# Editing a minibinder against a Streptomyces TraR/DksA family regulator

The target, a TraR/DksA family transcriptional regulator from an unclassified Streptomyces: MIMDSPHPEHPPHELSVQQARQWLAREREALQAQLADAERGDQWSESTLLATRTASAQELLTEIDQAAQRLEDGVFGTCERCEKDIPVERLEIRPYVRFCVSCQGLPA

The starting 93-residue minibinder: SPSDYREIFEIMLSFIESLMEDIDPEGMRRFVSILRSIKESMPSGEDSKNDRRIRYFFDLLEDKLENSPDNEAMIRVALEEFKYLLEKLLSEM

Structure prediction before any mutation:
């Protein structure tokens, strides 16, 4: 578990580095598989066609690469607008997010 | 059993999608509270990590409905995040 509070061992950064790499790799692999299916040109169903048109897998791969860079820079898991820690529950599910929920809901 | 969890996650996902079609914060708080009570009355599975994640997203959604009821965009973000969790849980089953 990644903890947002200080701990004697400072576990959020140590644990989240290895865990975050695993989460990002899992997401990258899923998106790459989705893109490979789309390149065949006849793998899309009507429902998935609409979903993939609103969410570009290429844009998400770019976001994942940027998150990997933030991880290398030591700033992974911090909201880019308010600098508060992003809860581990969000990062476990969507490790490439840049903002906390409050800041995500605001216009830029 | 695992099939019971899949069914409840599918029901929760359907409710979240329905709530996103008509943002009504006051009514939504009641439905979300009922849905949380149903989930919490289920026997705990062996994977307490998923229970923790679900609790967090219920807490998040209820907080936005109570403290930012007029901010539809923020409520929608919380609903989208919960939907994403449920889709991931279902895909891992």
């Amino acid at each position: 578990m990644i903890m947002d509070s200080p701990h004697p061992e400072h576990p959020p950064h140590e644990l989240s580095v290895q865990q975050a790499r695993q989460w990002l790799a899992r997401e990258r692999e899923a998106l790459q598989a989705q893109l490979a299916d789309a390149e065949r040109g006849d793998q899309w169903s009507e429902s998935t066609l609409l979903a993939t048109r609103t969410a570009s897998a290429q844009e998400l791969l770019t976001e994942i690469d940027q998150a990997a860079q933030r991880l290398e820079d030591g700033v992974f898991g911090t909201c880019e607008r308010c600098e508060k820690d992003i809860p581990v529950e969000r990062l476990e599910i969507r490790p490439y997010v840049r903002f906390c929920v409050s800041c995500q809901g605001l216009p830029a | 059993s695992p099939s019971d969890y899949r069914e409840i996650f599918e029901i929760m996902l359907s409710f979240i999608e329905s709530l996103m079609e008509d943002i009504d914060p006051e009514g939504m708080r009641r439905f979300v509270s009922i849905l949380r009570s149903i989930k919490e009355s289920m026997p705990s599975g062996e994977d307490s990590k998923n229970d923790r994640r679900i609790r967090y997203f219920f807490d998040l959604l209820e907080d936005k409905l109570e403290n930012s009821p007029d901010n539809e965009a923020m409520i929608r973000v919380a609903l989208e995040e919960f939907k994403y969790l449920l889709e991931k849980l279902l895909s891992e089953m």

The site is a mostly helical patch where charged target residues (E89, R90, E92 and R94) surround the hydrophobic I93. Target R26 and E27 lie at one edge, with P87, V101, S102, Q104 and G105 extending the surface elsewhere. The binder meets it with helices 3 and 4.

All structures and outcomes here come from prediction, and none has been measured. Each design edits the current lead, initially the starting binder, and is compared with it. Residues belong to the binder unless labelled as the target's.

## 1. Y56F

Y56, on helix 3, rests against target P87 and E89. With its hydroxyl removed, the design comes out ahead in the prediction and becomes the current lead.

F56 keeps those partners and adds target R90, although K64 loses its hydrogen bond to target S102. A plain ring probably fits better against proline and the hydrocarbon stems of the charged side chains.

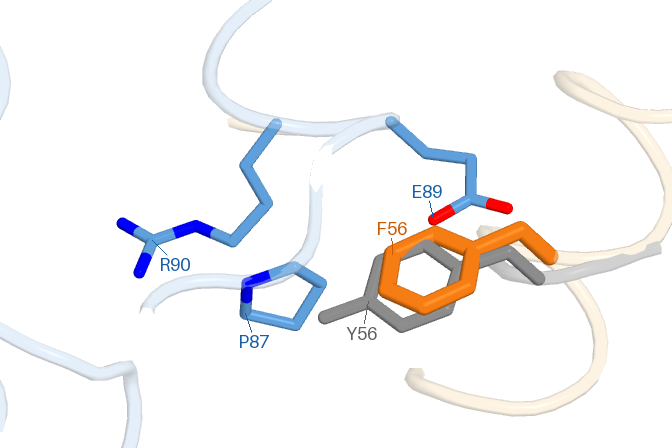
Y56F, with the old side chain in gray, the new one in orange, and target P87, E89 and R90 in blue. Each close-up shows one of several predicted models, with close polar atoms joined by dashes; the text follows the consensus of the predictions, so the two can differ.

## 2. K39R and K88R

K39, on helix 2, has no lasting target contact, while K88, on helix 4, forms a salt bridge with target E27 near the like-charged target R26. The calculation disfavors the pair.

R39 stays out of the interface. R88 keeps the same charged neighbors and adds a hydrogen bond to the backbone of target I93, so the contacts don't explain the drop.

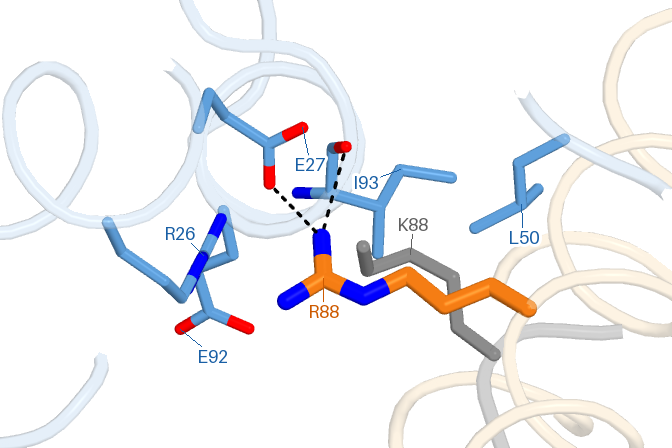
K88R beside target R26, E27, E92 and I93.

## 3. V77Q and K88Y

On helix 4, V77 lies against target V101 and Q104, and K88 pairs with target E27. The design ranks about level, and the current lead stays.

Q77 shifts to target Q104 and G105. Y88 trades the salt bridge for a hydrogen bond to target R26 and packing against target R26 and I93. Among other changes, E80 gains a salt bridge to target R94 and F56 loses target R90. Gains and losses may simply cancel.

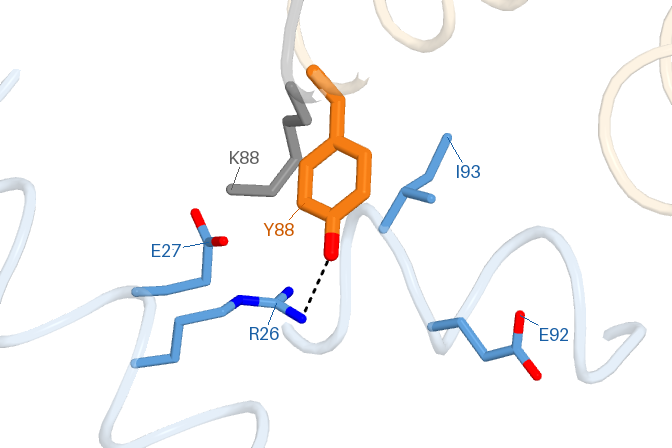
K88Y with target R26, E27, E92 and I93.

## 4. E81Q

E81, on helix 4, forms salt bridges with target R90 and R94. Swapping it for glutamine is expected to reduce affinity sharply.

The binder can no longer be placed reliably on the target. Glutamine has nearly the same shape as glutamate, which suggests that the negative charge is what this arginine pair needs.

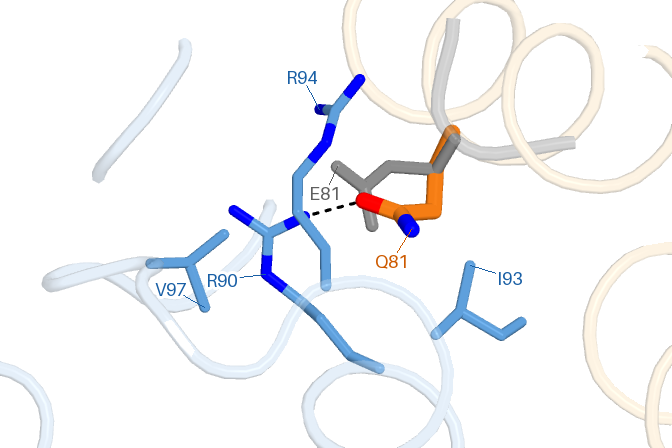
E81Q among target R90, I93, R94 and V97.

## 5. R52A and V77Y

R52, on helix 3, bridges to target E89 and E92, and V77 touches target V101 and Q104. This design ranks far lower.

There is no trustworthy complex to inspect. Alanine removes a charge facing an acidic patch and tyrosine may crowd a spot that fits valine, but either edit could be responsible.

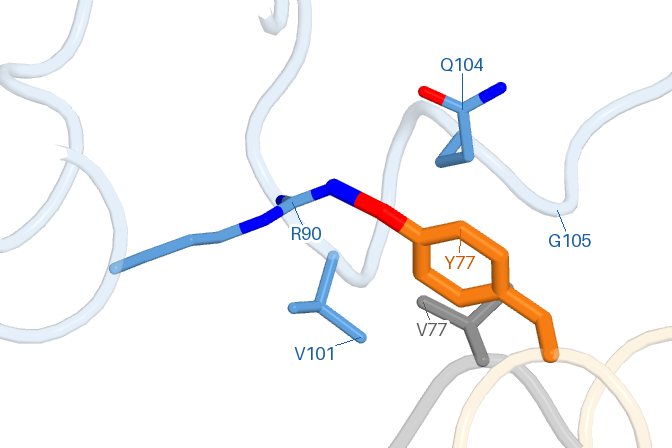
V77Y near target R90, V101, Q104 and G105.

## 6. R53T

R53, on helix 3, pairs with target E92 and leans on target I93. The predicted effect of threonine here is negative.

T53 only grazes target I93, and neighboring R52 loses its salt bridges too. New pairings of K49 with target E92 and E80 with target R94 don't make up the difference. Threonine likely lacks both the reach and the charge for this position.

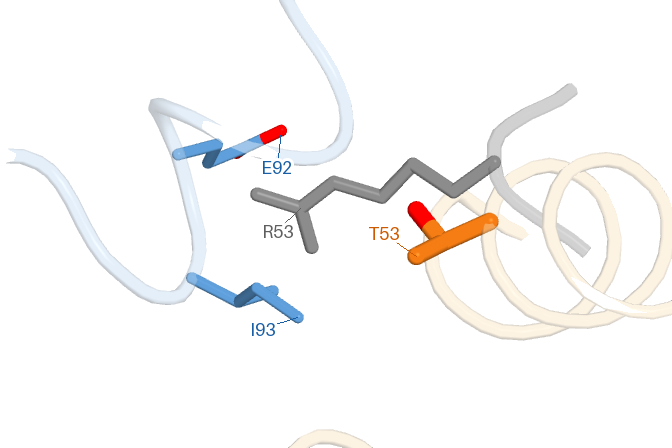
R53T opposite target E92 and I93.

## 7. R52H and V77L

These edits replace the arginine that pairs with target E89 and E92, and the valine lying on target V101 and Q104. The design comes out behind in the prediction.

H52 packs against target E89 and hydrogen-bonds to it, leaving target E92 to pick up K49. L77 retains only target Q104, while F56 loses target R90 and A73 loses target G105. Weaker charge pairing and disturbed packing are both plausible causes.

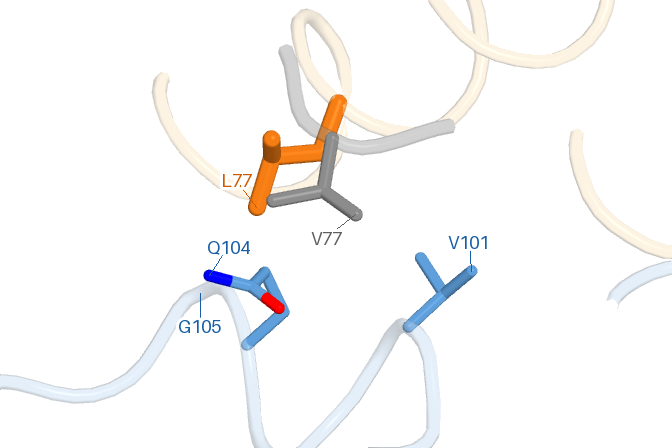
V77L with target V101, Q104 and G105.

## 8. M74V and E81K

M74, on helix 4, contacts target S102, and E81 pairs with target R90 and R94. The calculation strongly disfavors the combination.

No dependable binding mode emerges. A lysine facing those arginines should be repelled, which fits the result for E81Q, though a contribution from M74V can't be excluded.

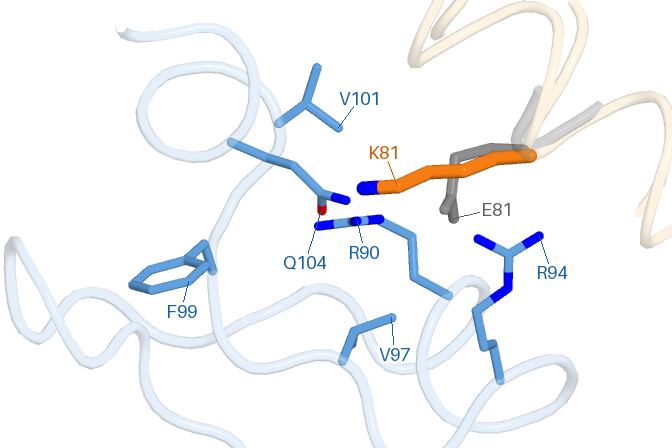
E81K, overlaid on the earlier design's pose, with target R90, R94, V97 and V101.

## 9. R52N and F57M

R52 bridges to target E89 and E92, while F57, also on helix 3, lies across target E89, R90 and I93. The predicted effect is strongly negative.

N52 makes no consistent target contact, and M57 reaches only target I93. The design gives up both charge pairing and a broad aromatic face, and each loss probably costs something.

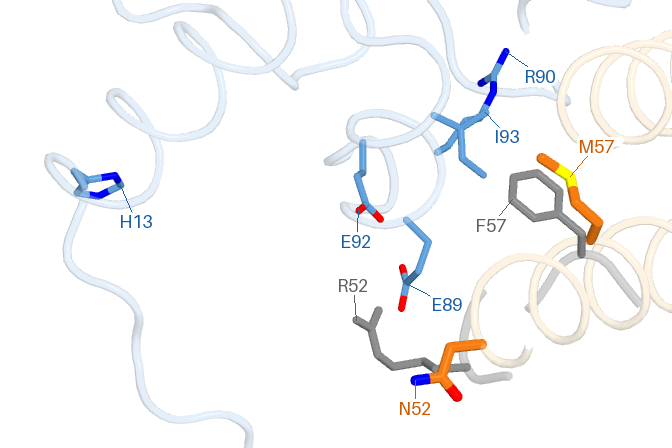
R52N and F57M facing target E89, R90, E92 and I93.

## 10. R53K and F57Q

R53 engages target E92 and I93, and F57 covers target E89, R90 and I93. With lysine and glutamine in their places, the design falls far behind in the prediction.

K53 touches target E92 and I93 but forms no salt bridge despite its charge. Q57 hardly reaches target I93. A polar amide seems a poor cover for that hydrophobic residue, though the edits aren't separated here.

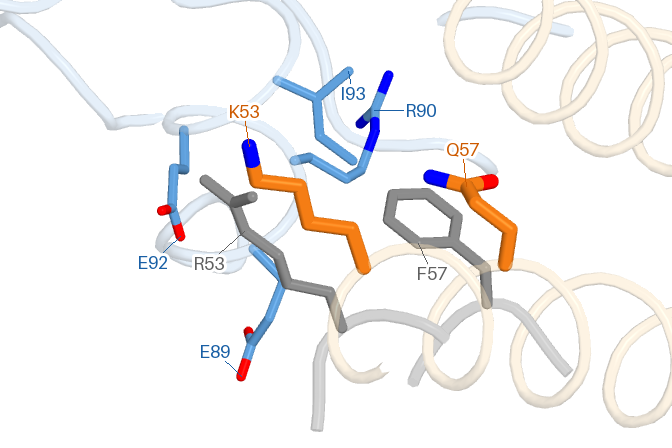
R53K and F57Q beside target E89, R90, E92 and I93.

## 11. F56A and F57Y

These adjacent rings share target E89 and R90, with F56 also touching target P87 and F57 target I93. Editing both is expected to reduce affinity greatly.

The prediction settles on no convincing complex. Alanine strips away most of the packing surface at 56, and the new hydroxyl at 57 may be awkward to bury. Either could account for the result.

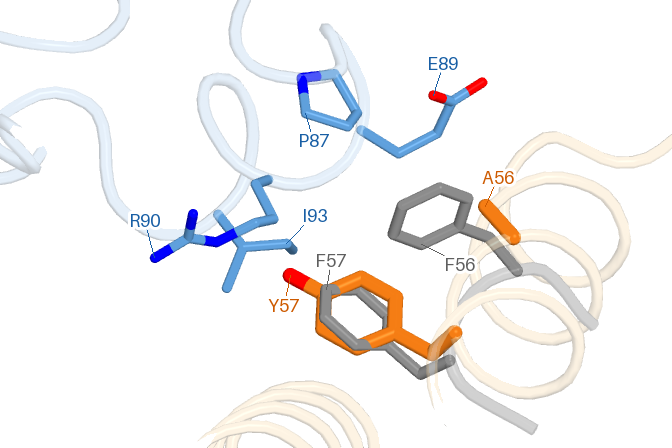
F56A and F57Y with target P87, E89, R90 and I93.

## 12. K49E and Y84I

K49, on helix 3, has no persistent partner on the target. Y84, on helix 4, hydrogen-bonds to target E27 and rests on target I93 and R94. The calculation favors this design, so both edits join Y56F in the current lead.

E49 also stays clear of the target. I84 keeps the packing without the hydrogen bond, E81 now packs against target R90 and I93, and M74 reaches target V101. A smaller side chain at 84 may let helix 4 settle closer, but neither edit is tested alone.

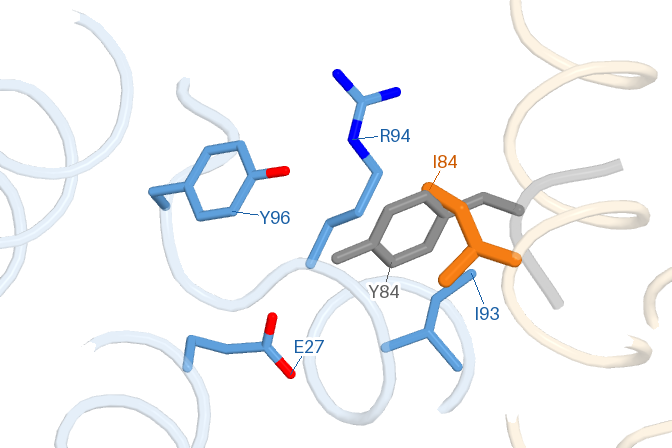
Y84I near target E27, I93, R94 and Y96.

## 13. R53L and A78V

In the current lead, R53 pairs with target E92, and A78, on helix 4, makes no regular target contact. The design ranks much lower.

Its placement on the target is too uncertain to read contacts from. Losing the salt bridge is a likely cause, in line with R53T, although extra bulk at 78 could also matter.

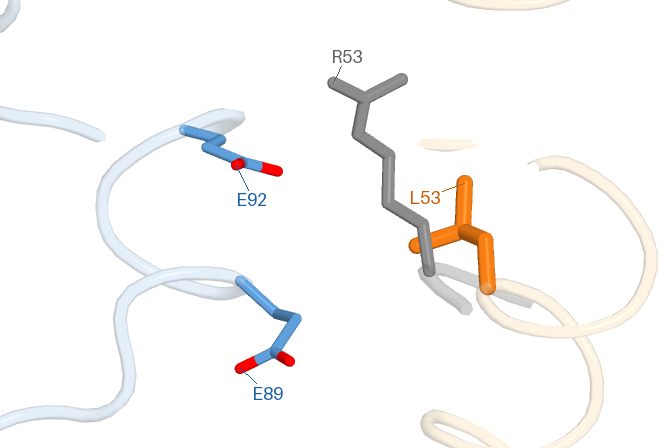
R53L, superimposed on the earlier design's pose, with target E89 and E92.

## 14. V77T

V77 sits against target V101 and Q104, and threonine replaces one of its methyl groups with a hydroxyl. Predicted affinity is essentially unchanged, and the edit isn't carried forward.

T77 keeps target Q104 but lets go of target V101, which K64 now touches. The position appears to tolerate some polarity in a side chain of similar size.

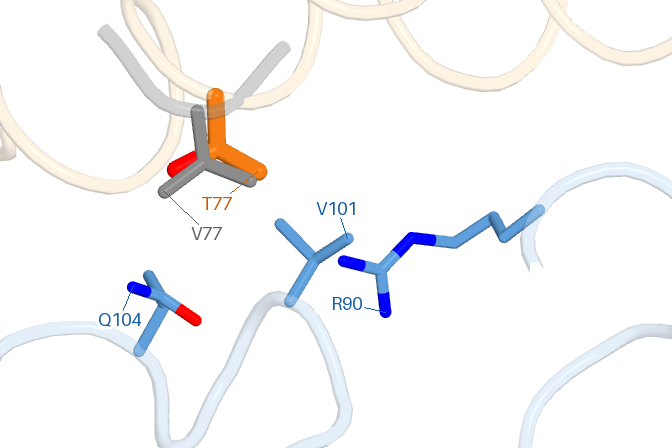
V77T beside target R90, V101 and Q104.

## 15. E49R

E49 has no stable contact with the target, and this edit reverses its charge. The calculation shows no real preference, so E49 stays.

R49 forms a salt bridge with target E92, but R52 loses its bridges to target E89 and E92. It looks as though one arginine merely takes over from another at the same acidic patch.

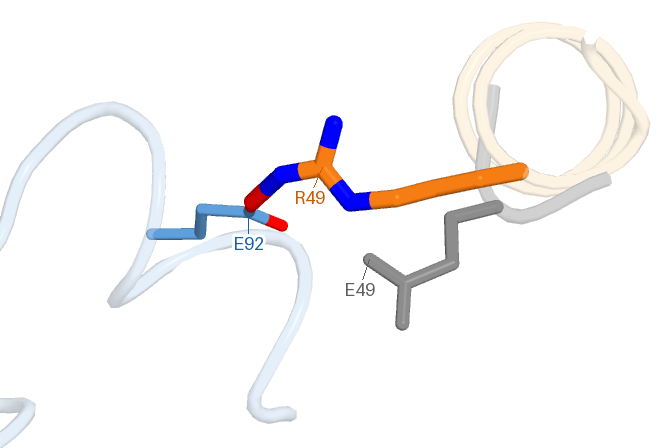
E49R and target E92.

## 16. R30E and K88R

R30, on helix 2, is outside the interface. K88 pairs with target E27, touches target I93 and lies close to target R26. The predicted effect is neutral, and neither edit is kept.

E30 gains no target partner. R88 preserves the salt bridge and exchanges the packing for a hydrogen bond to the backbone of target E92. Arginine seems to do much the same job as lysine here.

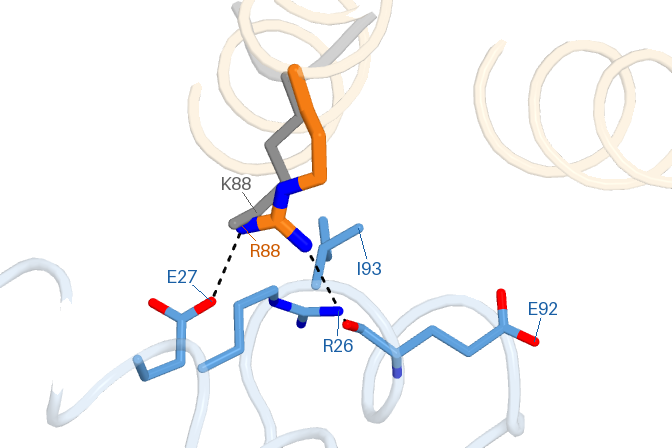
K88R among target R26, E27, E92 and I93.

## 17. E49R and K88R

Arginine replaces both E49, which lacks a target partner, and K88, which contacts target E27 and I93. The design comes out roughly even in the prediction, leaving the current lead in place.

R49 takes target E92 from R52. R88 holds target E27 and brushes target R26, while L85 loses target I93. The contacts appear to be redistributed with no net benefit.

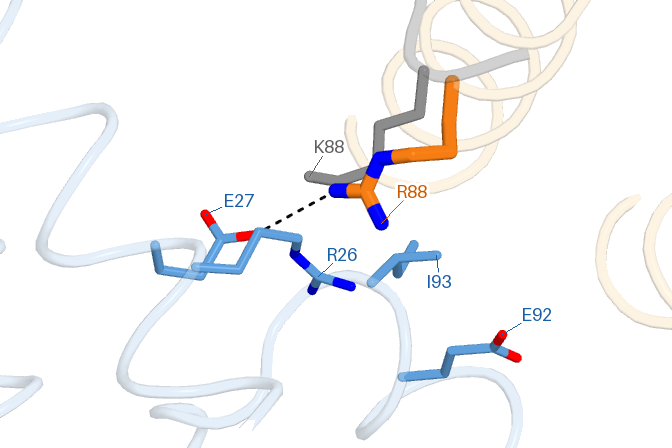
K88R shown against target R26, E27, E92 and I93.

## 18. R53L and V77T

R53 bridges to target E92, and V77 contacts target V101 and Q104. This pair is heavily disfavored by the calculation.

No reliable bound arrangement is found. Since V77T alone makes little difference, R53L is the likely cause, presumably because leucine offers nothing to the carboxylate of target E92.

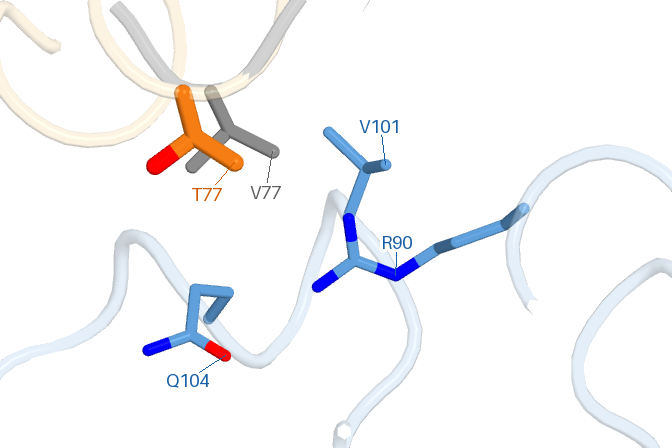
V77T with target R90, V101 and Q104.

## 19. K88Y

K88 pairs with target E27 and rests on target I93, near target R26. Tyrosine here is expected to reduce affinity by a wide margin.

The model gives no credible placement for the binder. The same edit was tolerated in design 3, alongside V77Q and with K49 and Y84 still present. Perhaps the lysine matters more once Y84 is no longer there to engage target E27, but that remains an inference.

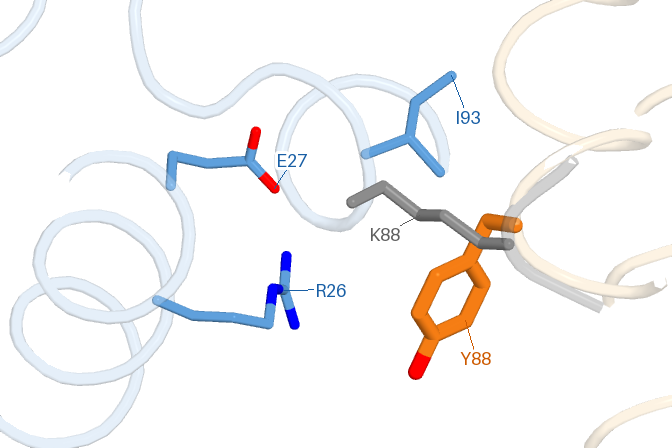
K88Y, laid over the earlier design's pose, with target R26, E27 and I93.

## What this target wants from a binder

The best design overall is design 12: SPSDYREIFEIMLSFIESLMEDIDPEGMRRFVSILRSIKESMPSGEDSENDRRIRFFFDLLEDKLENSPDNEAMIRVALEEFKILLEKLLSEM

It carries K49E, Y56F and Y84I, ranks far higher than the starting binder, and has a confidently predicted interface.

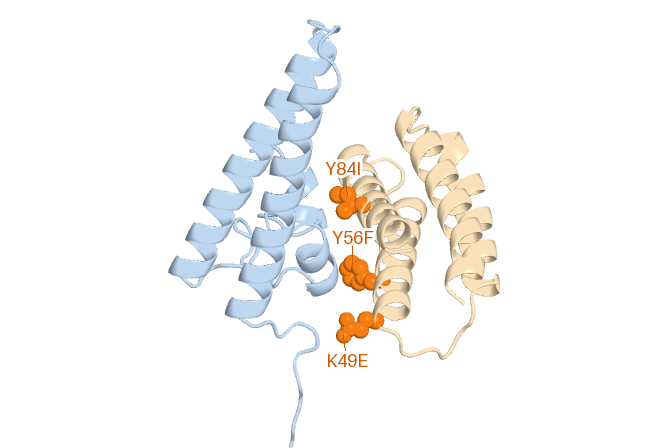
The final complex, with the target in pale blue, the binder in pale orange, and the side chains changed by K49E, Y56F and Y84I as orange spheres.

The predictions favor matched charges around a hydrophobic center. The clearest needs are a negative charge at 81, facing target R90 and R94, and arginine at 53, facing target E92. Arginine at 52 also looks preferred opposite target E89 and E92, although it is only ever replaced alongside another edit. Position 88 favors lysine for target E27, with arginine tolerated in the final background but offering no gain.

For packing, the calculations favor phenylalanine at 56, against target P87, E89 and R90. Target I93 is covered by F57, I84 and L85, though the evidence for 57 and 84 comes from paired edits and 85 is never varied. L60, M74 and V77 cover target V101, and 77 accepts threonine about as well as valine.

The predictions argue against neutralizing or reversing E81, shortening R52 or R53, removing the rings at 56 and 57, and putting tyrosine at 88 in the final background. They also show no benefit from an arginine at 49, whose new salt bridge comes at the expense of an existing one.